# Mutations in a Minibinder for Toluene Monooxygenase

The target is toluene monooxygenase from Bacteria; the sequence shown may be one domain of it.

Target sequence: MMSEEVAGVYDRVGPVLQAGTVTNAIIAAIKDLNKDVMVVDRGAYVRVLVPQCCVVTRSAIEKHLGRPFRFPGELETVMSAFKGSLQLNQEDAAWRFAVRTRKSG

Starting binder sequence: DEFKKFYKILKKLVKKYGKRVKVIRKKNHIEIFIYSDNEVIQFRLFNPKKGNYEYVIELVKEFLEEN

The predicted pose of the binder on its target:
Amino acid sequence: MMSEEVAGVYDRVGPVLQAGTVTNAIIAAIKDLNKDVMVVDRGAYVRVLVPQCCVVTRSAIEKHLGRPFRFPGELETVMSAFKGSLQLNQEDAAWRFAVRTRKSG
Amino acid sequence: DEFKKFYKILKKLVKKYGKRVKVIRKKNHIEIFIYSDNEVIQFRLFNPKKGNYEYVIELVKEFLEEN
């Protein structure tokens, strides 16, 4: 009854990450920093989705990984794709839902 | 040509679901926009190789089937 009214089906954003130890730390970091985190495990890769905005920081990843993390380089290495608009810098990443005026290309 | 094959498959797949696609090639990644009247879905594919293209097609299919 309410399945299509789950706000965030169309506005969920976040990375697609290759499975592995680094990805596990990134997922844990995302869960620390965001609400309503959905994880879809496809074996070889994992989709991580958050309504409206998904954020992650170098420090949160390092906390879970237990070693220094080269940000954003190591993130980019394991992230094969993402949903949303990505903002990256040396300390954090954010995937944001962007509602745009419709323009055909 | 790997990209041309990818693009043909991608366009056909996206059109099957009634959506439109735009692909922009950058120096170290590809941006893919899939959109309709009420939504815009963006992908950024780093380090595009043959295997990456195949994975993107599967991801896009999965995504389209979820919506």

Every structure and outcome described here was computed by a structure prediction model, and none has been tested by experiment.

## Q42L + F43Y + F46H + E66Q

Per the model, Q42L + F43Y + F46H + E66Q probably impaired recognition of the target relative to the current lead, here the starting design. In that design, three of these residues lay on the binder's third strand: Gln42 against the target's Phe82, Phe43 against Ala81, and Phe46 against Glu76 and Met79. The fourth, Glu66 on the second helix, formed a salt bridge with the target's Arg47. The mutant gave no reliably placed complex, so its new contacts cannot be read, nor can the loss be assigned to any one mutation. The starting design remained the lead.

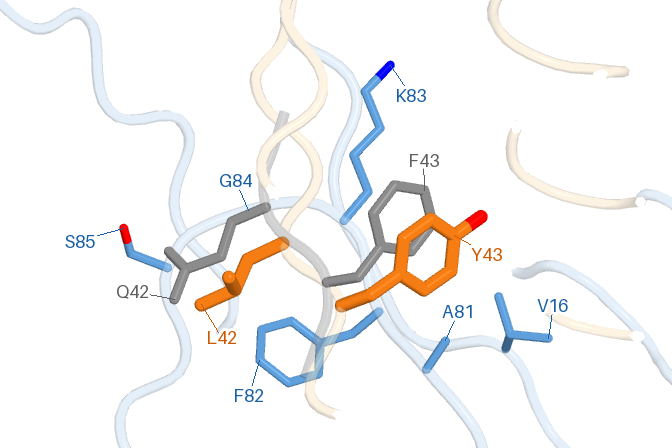
Close-up of Q42L and F43Y near the target's Phe82 and Ala81, with the variant laid onto the earlier design's pose, the old side chains in gray, the new ones in orange and the target's residues in blue. The close-ups each come from a single predicted structure, whose polar contacts are dashed; only those that persist from model to model count as bonds in the text.

## L45I

The L45I mutant was predicted to engage the target about as strongly as the current lead did. Leu45, on the third strand, made only marginal contact with the target's Ser80, and Ile45 did the same. The two side chains are similar in size and both are hydrophobic, which probably explains why the exchange made no difference. The mutation was not carried forward from this trial.

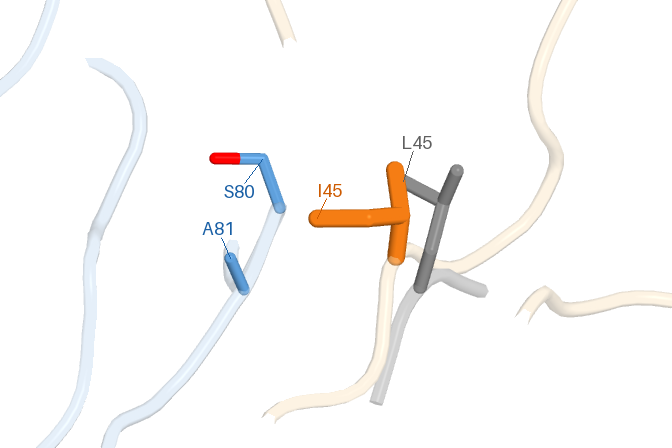
Close-up of L45I beside the target's Ser80 and Ala81.

## E39Y + L45I + F46N + Y55Q

Applied to this binder, E39Y + L45I + F46N + Y55Q was predicted to be highly beneficial for binding the target. Glu39, at the start of the third strand, had only grazed the target's Tyr10, whereas Tyr39 packed against both Tyr10 and Phe97. Asn46 gave up Phe46's contacts with Glu76 and Met79, but its side chain hydrogen-bonded to the backbone of Met79, and its own backbone bonded to that of Ser80. On the second helix, Gln55 gained contact with the target's Tyr45. The aromatic ring at position 39 may have contributed, since it met two aromatic residues, but the four mutations arrived together. L45I had been neutral alone in the starting design. All four were carried forward in the new current lead.

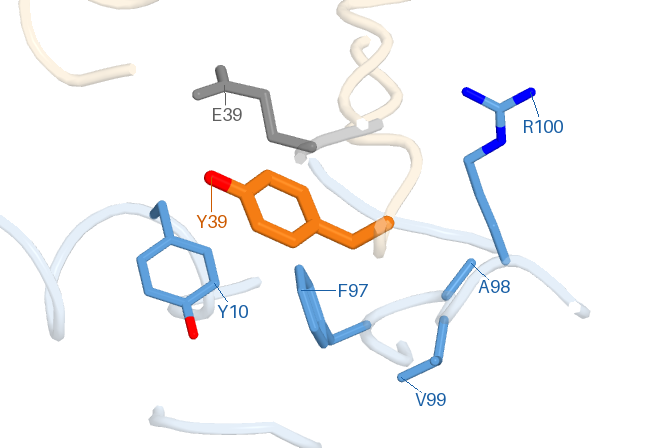
Close-up of E39Y with the target's Tyr10 and Phe97.

## F43E + N46Y + E62Y + E66Q

With F43E + N46Y + E62Y + E66Q in place, the target was predicted to be engaged far worse than by the current lead. In the lead, Phe43 packed against the target's Val16, Ala81, Phe82 and Lys83, and Asn46 bonded to Met79 and Ser80. Glu62 formed salt bridges with Arg42 and Arg47, and Glu66 with Arg47 and Lys83. The mutant's pose was too uncertain to show what replaced these contacts. A charged glutamate is a poor substitute for phenylalanine among hydrophobic neighbours, which may be part of the reason. The lead was unchanged.

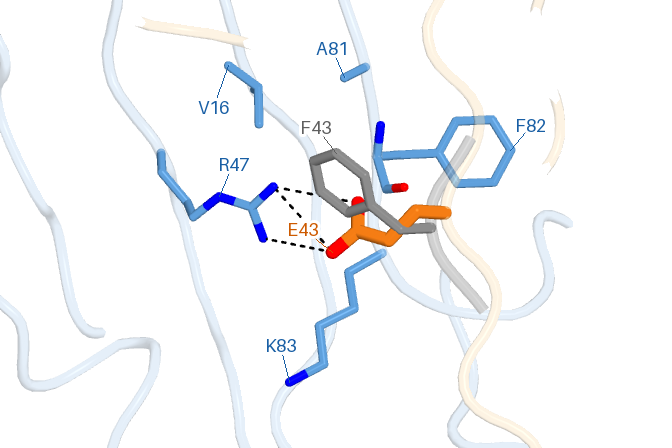
Close-up of F43E near the target's Val16, Ala81, Phe82 and Lys83.

## S36Y + N38G + F43L + R44Q

For the S36Y + N38G + F43L + R44Q mutant, binding was expected to be much weaker than the current lead's. Ser36 and Asn38 had each used their backbone to hydrogen-bond to the target's Arg100; Tyr36 and Gly38 did not. Leu43 kept contact with Lys83 but not with Val16, Ala81 or Phe82, while Gln44 retained both the backbone bond and the packing that Arg44 had made with Phe82. The missing bonds to Arg100 may have weakened the complex, though the mutations cannot be separated. None was kept.

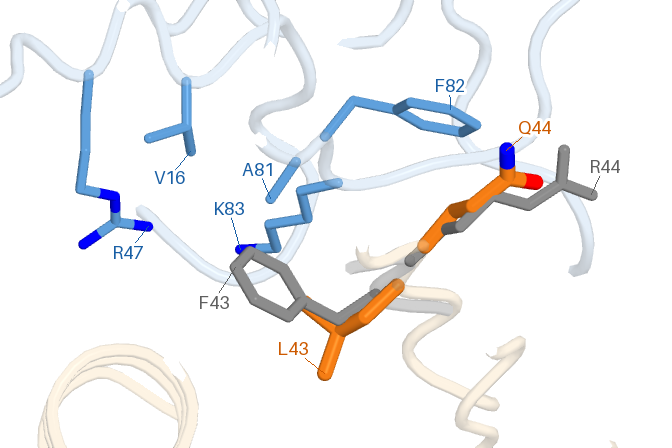
Close-up of F43L and R44Q near the target's Val16, Ala81, Phe82 and Lys83.

## N38T + Y39R + L59I + F63H

There is reason to expect that N38T + Y39R + L59I + F63H made binding to the target much weaker. In the current lead, Asn38 held Arg100 through a backbone hydrogen bond, and Tyr39 packed on Tyr10 and Phe97. On the second helix, Leu59 touched the target's Val16, Tyr45 and Arg47, and Phe63 touched Lys83. The model could not place the mutant with confidence. Arginine has no aromatic ring to offer Tyr10 and Phe97, a plausible contributor among four simultaneous mutations. The lead stood.

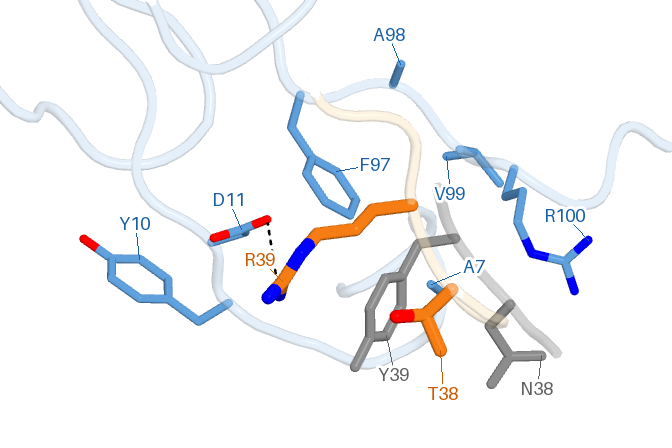
Close-up of N38T and Y39R near the target's Tyr10, Phe97 and Arg100.

## Y35L + E62P

Per the model, Y35L + E62P probably impaired recognition of the target severely. Tyr35, on the second strand, had made only slight contact with the target's Arg100, whereas Glu62 had formed salt bridges with Arg42 and Arg47. No trustworthy pose was available for the mutant. Proline tends to disrupt helices, and position 62 lies within one, so E62P may have been costly, although Y35L was changed at the same time. Neither mutation was retained.

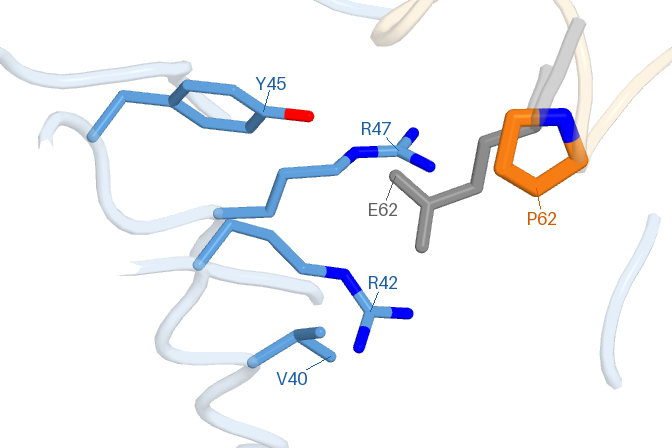
Close-up of E62P near the target's Arg42 and Arg47, with the variant laid onto the earlier design's pose.

## Q42R + N46S

The Q42R + N46S mutant was predicted to engage the target far less strongly than the current lead did. Gln42 had shared a backbone hydrogen bond with the target's Gly84; Arg42 packed against Gly84 but lost that bond. Ser46 kept the backbone bond to Ser80, yet it lost the packing there and the side-chain bond to the backbone of Met79. Serine is shorter than asparagine, which may be why it no longer reached Met79. The current lead was kept.

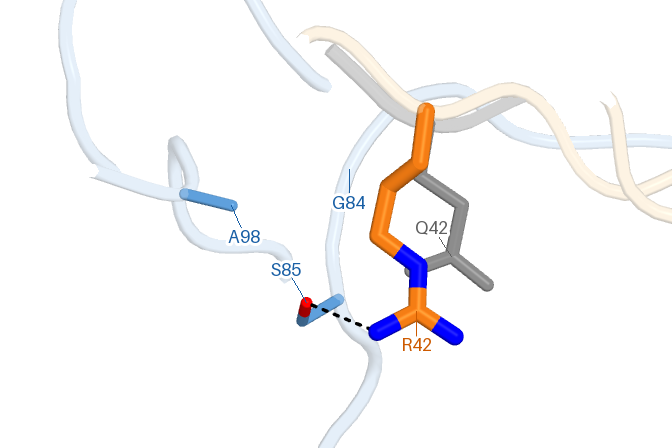
Close-up of Q42R beside the target's Gly84 and Ser85.

## D37N + Y39W + V40N + F43Q

Applied to this binder, D37N + Y39W + V40N + F43Q was predicted to be strongly detrimental to binding the target. Trp39 preserved Tyr39's contacts with Tyr10 and Phe97, and Asp37 had contributed little. Asn40, however, lost the backbone hydrogen bond that Val40 had shared with the target's Ala98, and Gln43 kept only Lys83 of Phe43's four contacts. Replacing a large hydrophobic side chain with a polar one probably hurt at position 43, but the trial does not isolate it. The lead did not change.

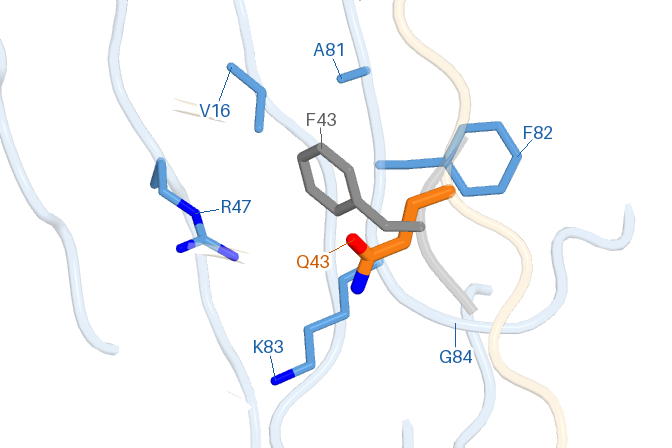
Close-up of F43Q near the target's Val16, Ala81, Phe82 and Lys83.

## E62Y + N67Q

With E62Y + N67Q in place, the target was predicted to be engaged far worse than by the current lead. Tyr62 merely skimmed Arg42 and Arg47, where Glu62 had formed salt bridges. Asn67, near the binder's C-terminus, had packed on Tyr10 and hydrogen-bonded to Lys83; Gln67 was left with faint contact to both. Tyrosine carries no negative charge to pair with the two arginines, a likely part of the loss. Both mutations were dropped.

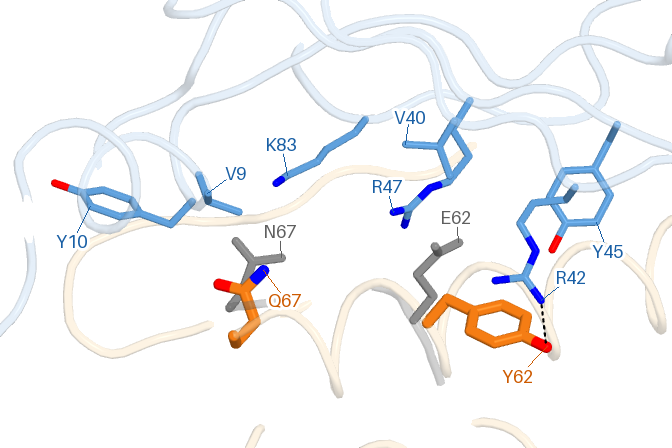
Close-up of E62Y and N67Q near the target's Tyr10, Arg42, Arg47 and Lys83.

## Y35E + N38E + I41W + I45F

For the Y35E + N38E + I41W + I45F mutant, binding was expected to be much weaker than the current lead's. Glu35 gained a salt bridge with the target's Arg100, and Glu38 kept the backbone bond there. Trp41 lost Ile41's contact with Tyr10, while Phe45 still made only slight contact with Ser80. Nearby, Phe43 lost Val16 and Phe82, and Arg44 lost its backbone bond to Phe82. The bulkier side chains at 41 and 45 may have disturbed the strand. The lead was retained.

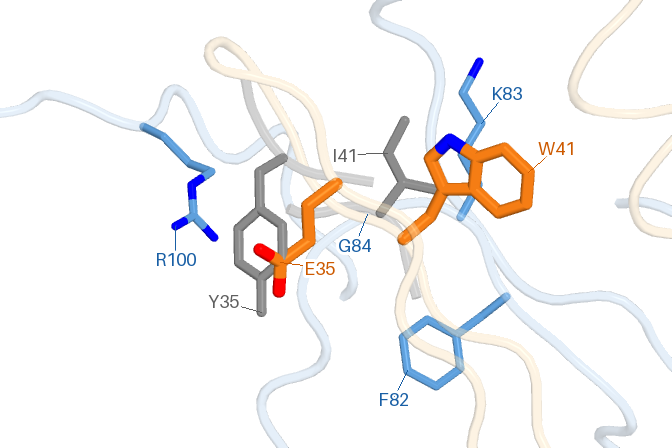
Close-up of Y35E and I41W near the target's Lys83 and Arg100, with the old binder laid onto the new pose.

## Y39N

There is reason to expect that Y39N made binding to the target much weaker. Asn39 still packed on Phe97 but lost Tyr39's contact with Tyr10, and Phe43 also lost its contact with Val16. As this was the only mutation, the predicted loss belongs to position 39. Asparagine is smaller and lacks the aromatic ring, which probably accounts for the poorer fit to Tyr10. Tyr39 stayed in the lead.

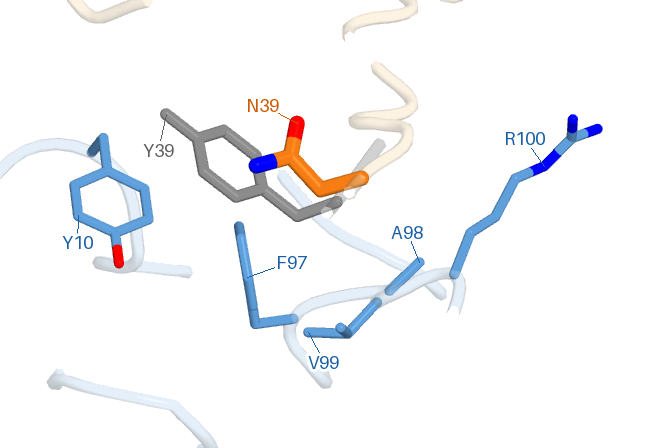
Close-up of Y39N with the target's Tyr10 and Phe97.

## V40W + N46F + Q55M + E62M

Per the model, V40W + N46F + Q55M + E62M probably impaired recognition of the target severely. Trp40 kept the backbone bond to Ala98 and packed on both Ala98 and Arg100, and Met55 still packed on Tyr45. Phe46 lost the side-chain bond to Met79's backbone, and Met62 lost the salt bridges to Arg42 and Arg47. Glu58 gained a salt bridge with Arg42, evidently not enough to compensate. The uncharged methionine at 62 may have been costly, but the mutations were not separated. The lead remained as before.

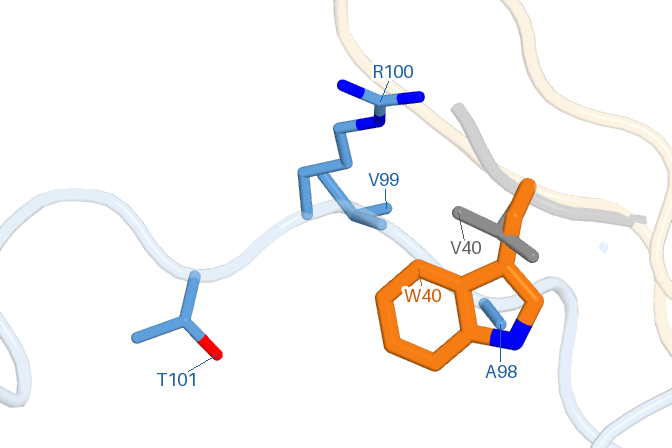
Close-up of V40W near the target's Ala98 and Arg100.

## V40Q

The V40Q mutant was predicted to engage the target more strongly than the current lead did. Gln40 kept the backbone hydrogen bond to Ala98 but no longer packed on Arg100. Elsewhere, Ile41 lost Tyr10, while Asn67's side chain gained a hydrogen bond to the backbone of Tyr10. These mixed changes do not clearly explain the gain, though it can be credited to this single mutation. V40Q was carried forward in the new current lead.

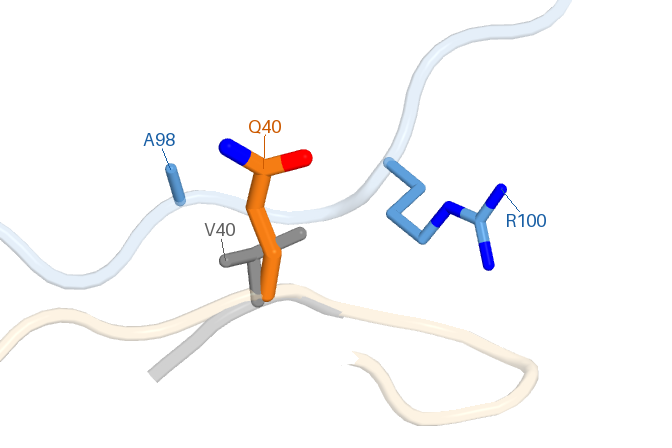
Close-up of V40Q near the target's Ala98 and Arg100.

## K26Y + R44Q

Applied to this binder, K26Y + R44Q was predicted to be beneficial for binding the target. Neither Lys26 nor Tyr26, in a loop, made steady contact with the target. Gln44 preserved both the backbone bond and the packing of Arg44 on Phe82. Each mutation removed a positive charge, which may suit a target surface rich in arginine and lysine, but their separate effects are unknown. Both were carried forward, giving a new current lead.

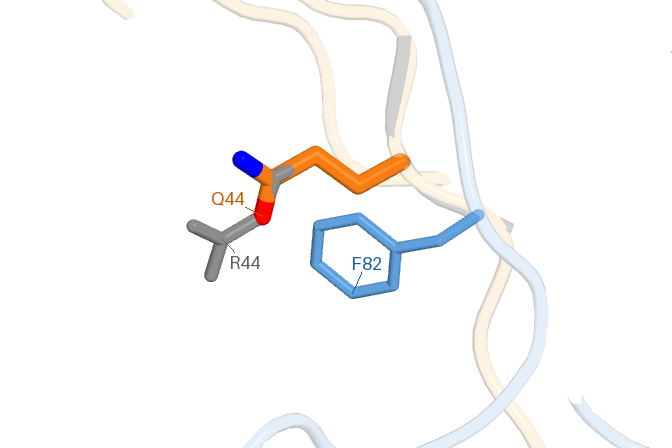
Close-up of R44Q beside the target's Phe82.

## F43L + E66K

With F43L + E66K in place, the target was predicted to be engaged about as well as by the current lead. Leu43 kept Lys83 but lost Val16, Ala81 and Phe82. Lys66 lost Glu66's salt bridges with Arg47 and Lys83. Asn67 exchanged its bonds to Tyr10 and Lys83 for a backbone hydrogen bond to Arg47. The contacts lost would suggest a penalty, so they do not explain the neutral result. The lead was not replaced.

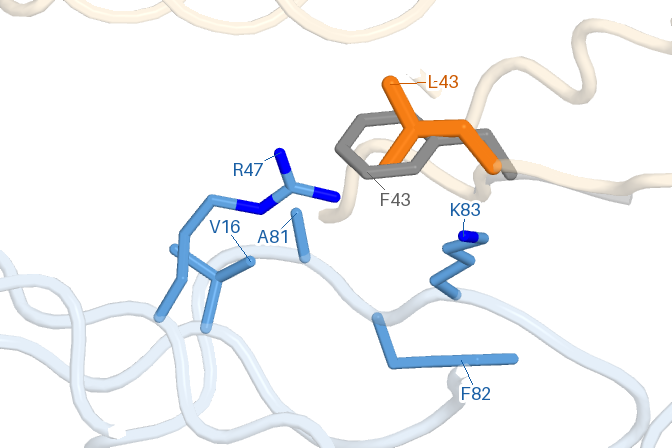
Close-up of F43L near the target's Val16, Ala81, Phe82 and Lys83.

## The Final Design

The best design overall was the K26Y + R44Q mutant, which also carried E39Y, V40Q, L45I, F46N and Y55Q. It was predicted to bind far better than the starting design, through a confidently modelled interface.

Final binder sequence: DEFKKFYKILKKLVKKYGKRVKVIRYKNHIEIFIYSDNYQIQFQINNPKKGNYEQVIELVKEFLEEN

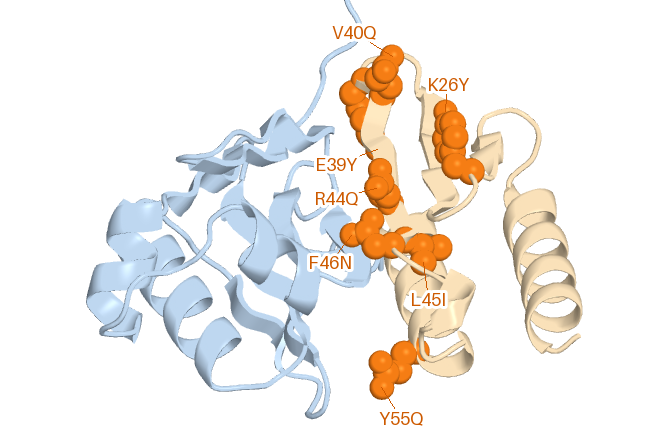
The whole final complex, with the target in pale blue, the binder in pale orange and the side chains that differ from the start as orange spheres.

## What This Target Wants from a Binder

The predictions favor a third strand that pairs with the target through backbone hydrogen bonds, supported by an acidic second helix. The clearest side-chain requirement is at position 39, where tyrosine meets Tyr10 and Phe97: asparagine alone was predicted to be very costly. Arginine also failed there, and tryptophan kept the contacts yet failed, both in combinations. At position 40, glutamine was favored over valine in a direct comparison.

Other lessons are less certain because mutations came together. Glu62 faces Arg42 and Arg47, and every mutant that replaced it, with tyrosine, proline or methionine, was predicted to be far worse. Asn46, which bonds to Met79 and Ser80, seems worth keeping over tyrosine, serine or phenylalanine. Position 43 appears to prefer a hydrophobic side chain; glutamate and glutamine appeared only in losing mutants, while leucine appeared in one losing and one neutral mutant. Glu66 forms salt bridges but may be dispensable, given the neutral result with lysine. Leucine and isoleucine were interchangeable at 45 in the starting design.

The predictions therefore favor keeping the aromatic ring at 39, the negative charge at 62 and the strand's backbone bonds, and avoiding polar or charged replacements at 43. Extra contacts alone are a poor guide: a new salt bridge to Arg100 or Arg42 did not rescue the mutants that gained one.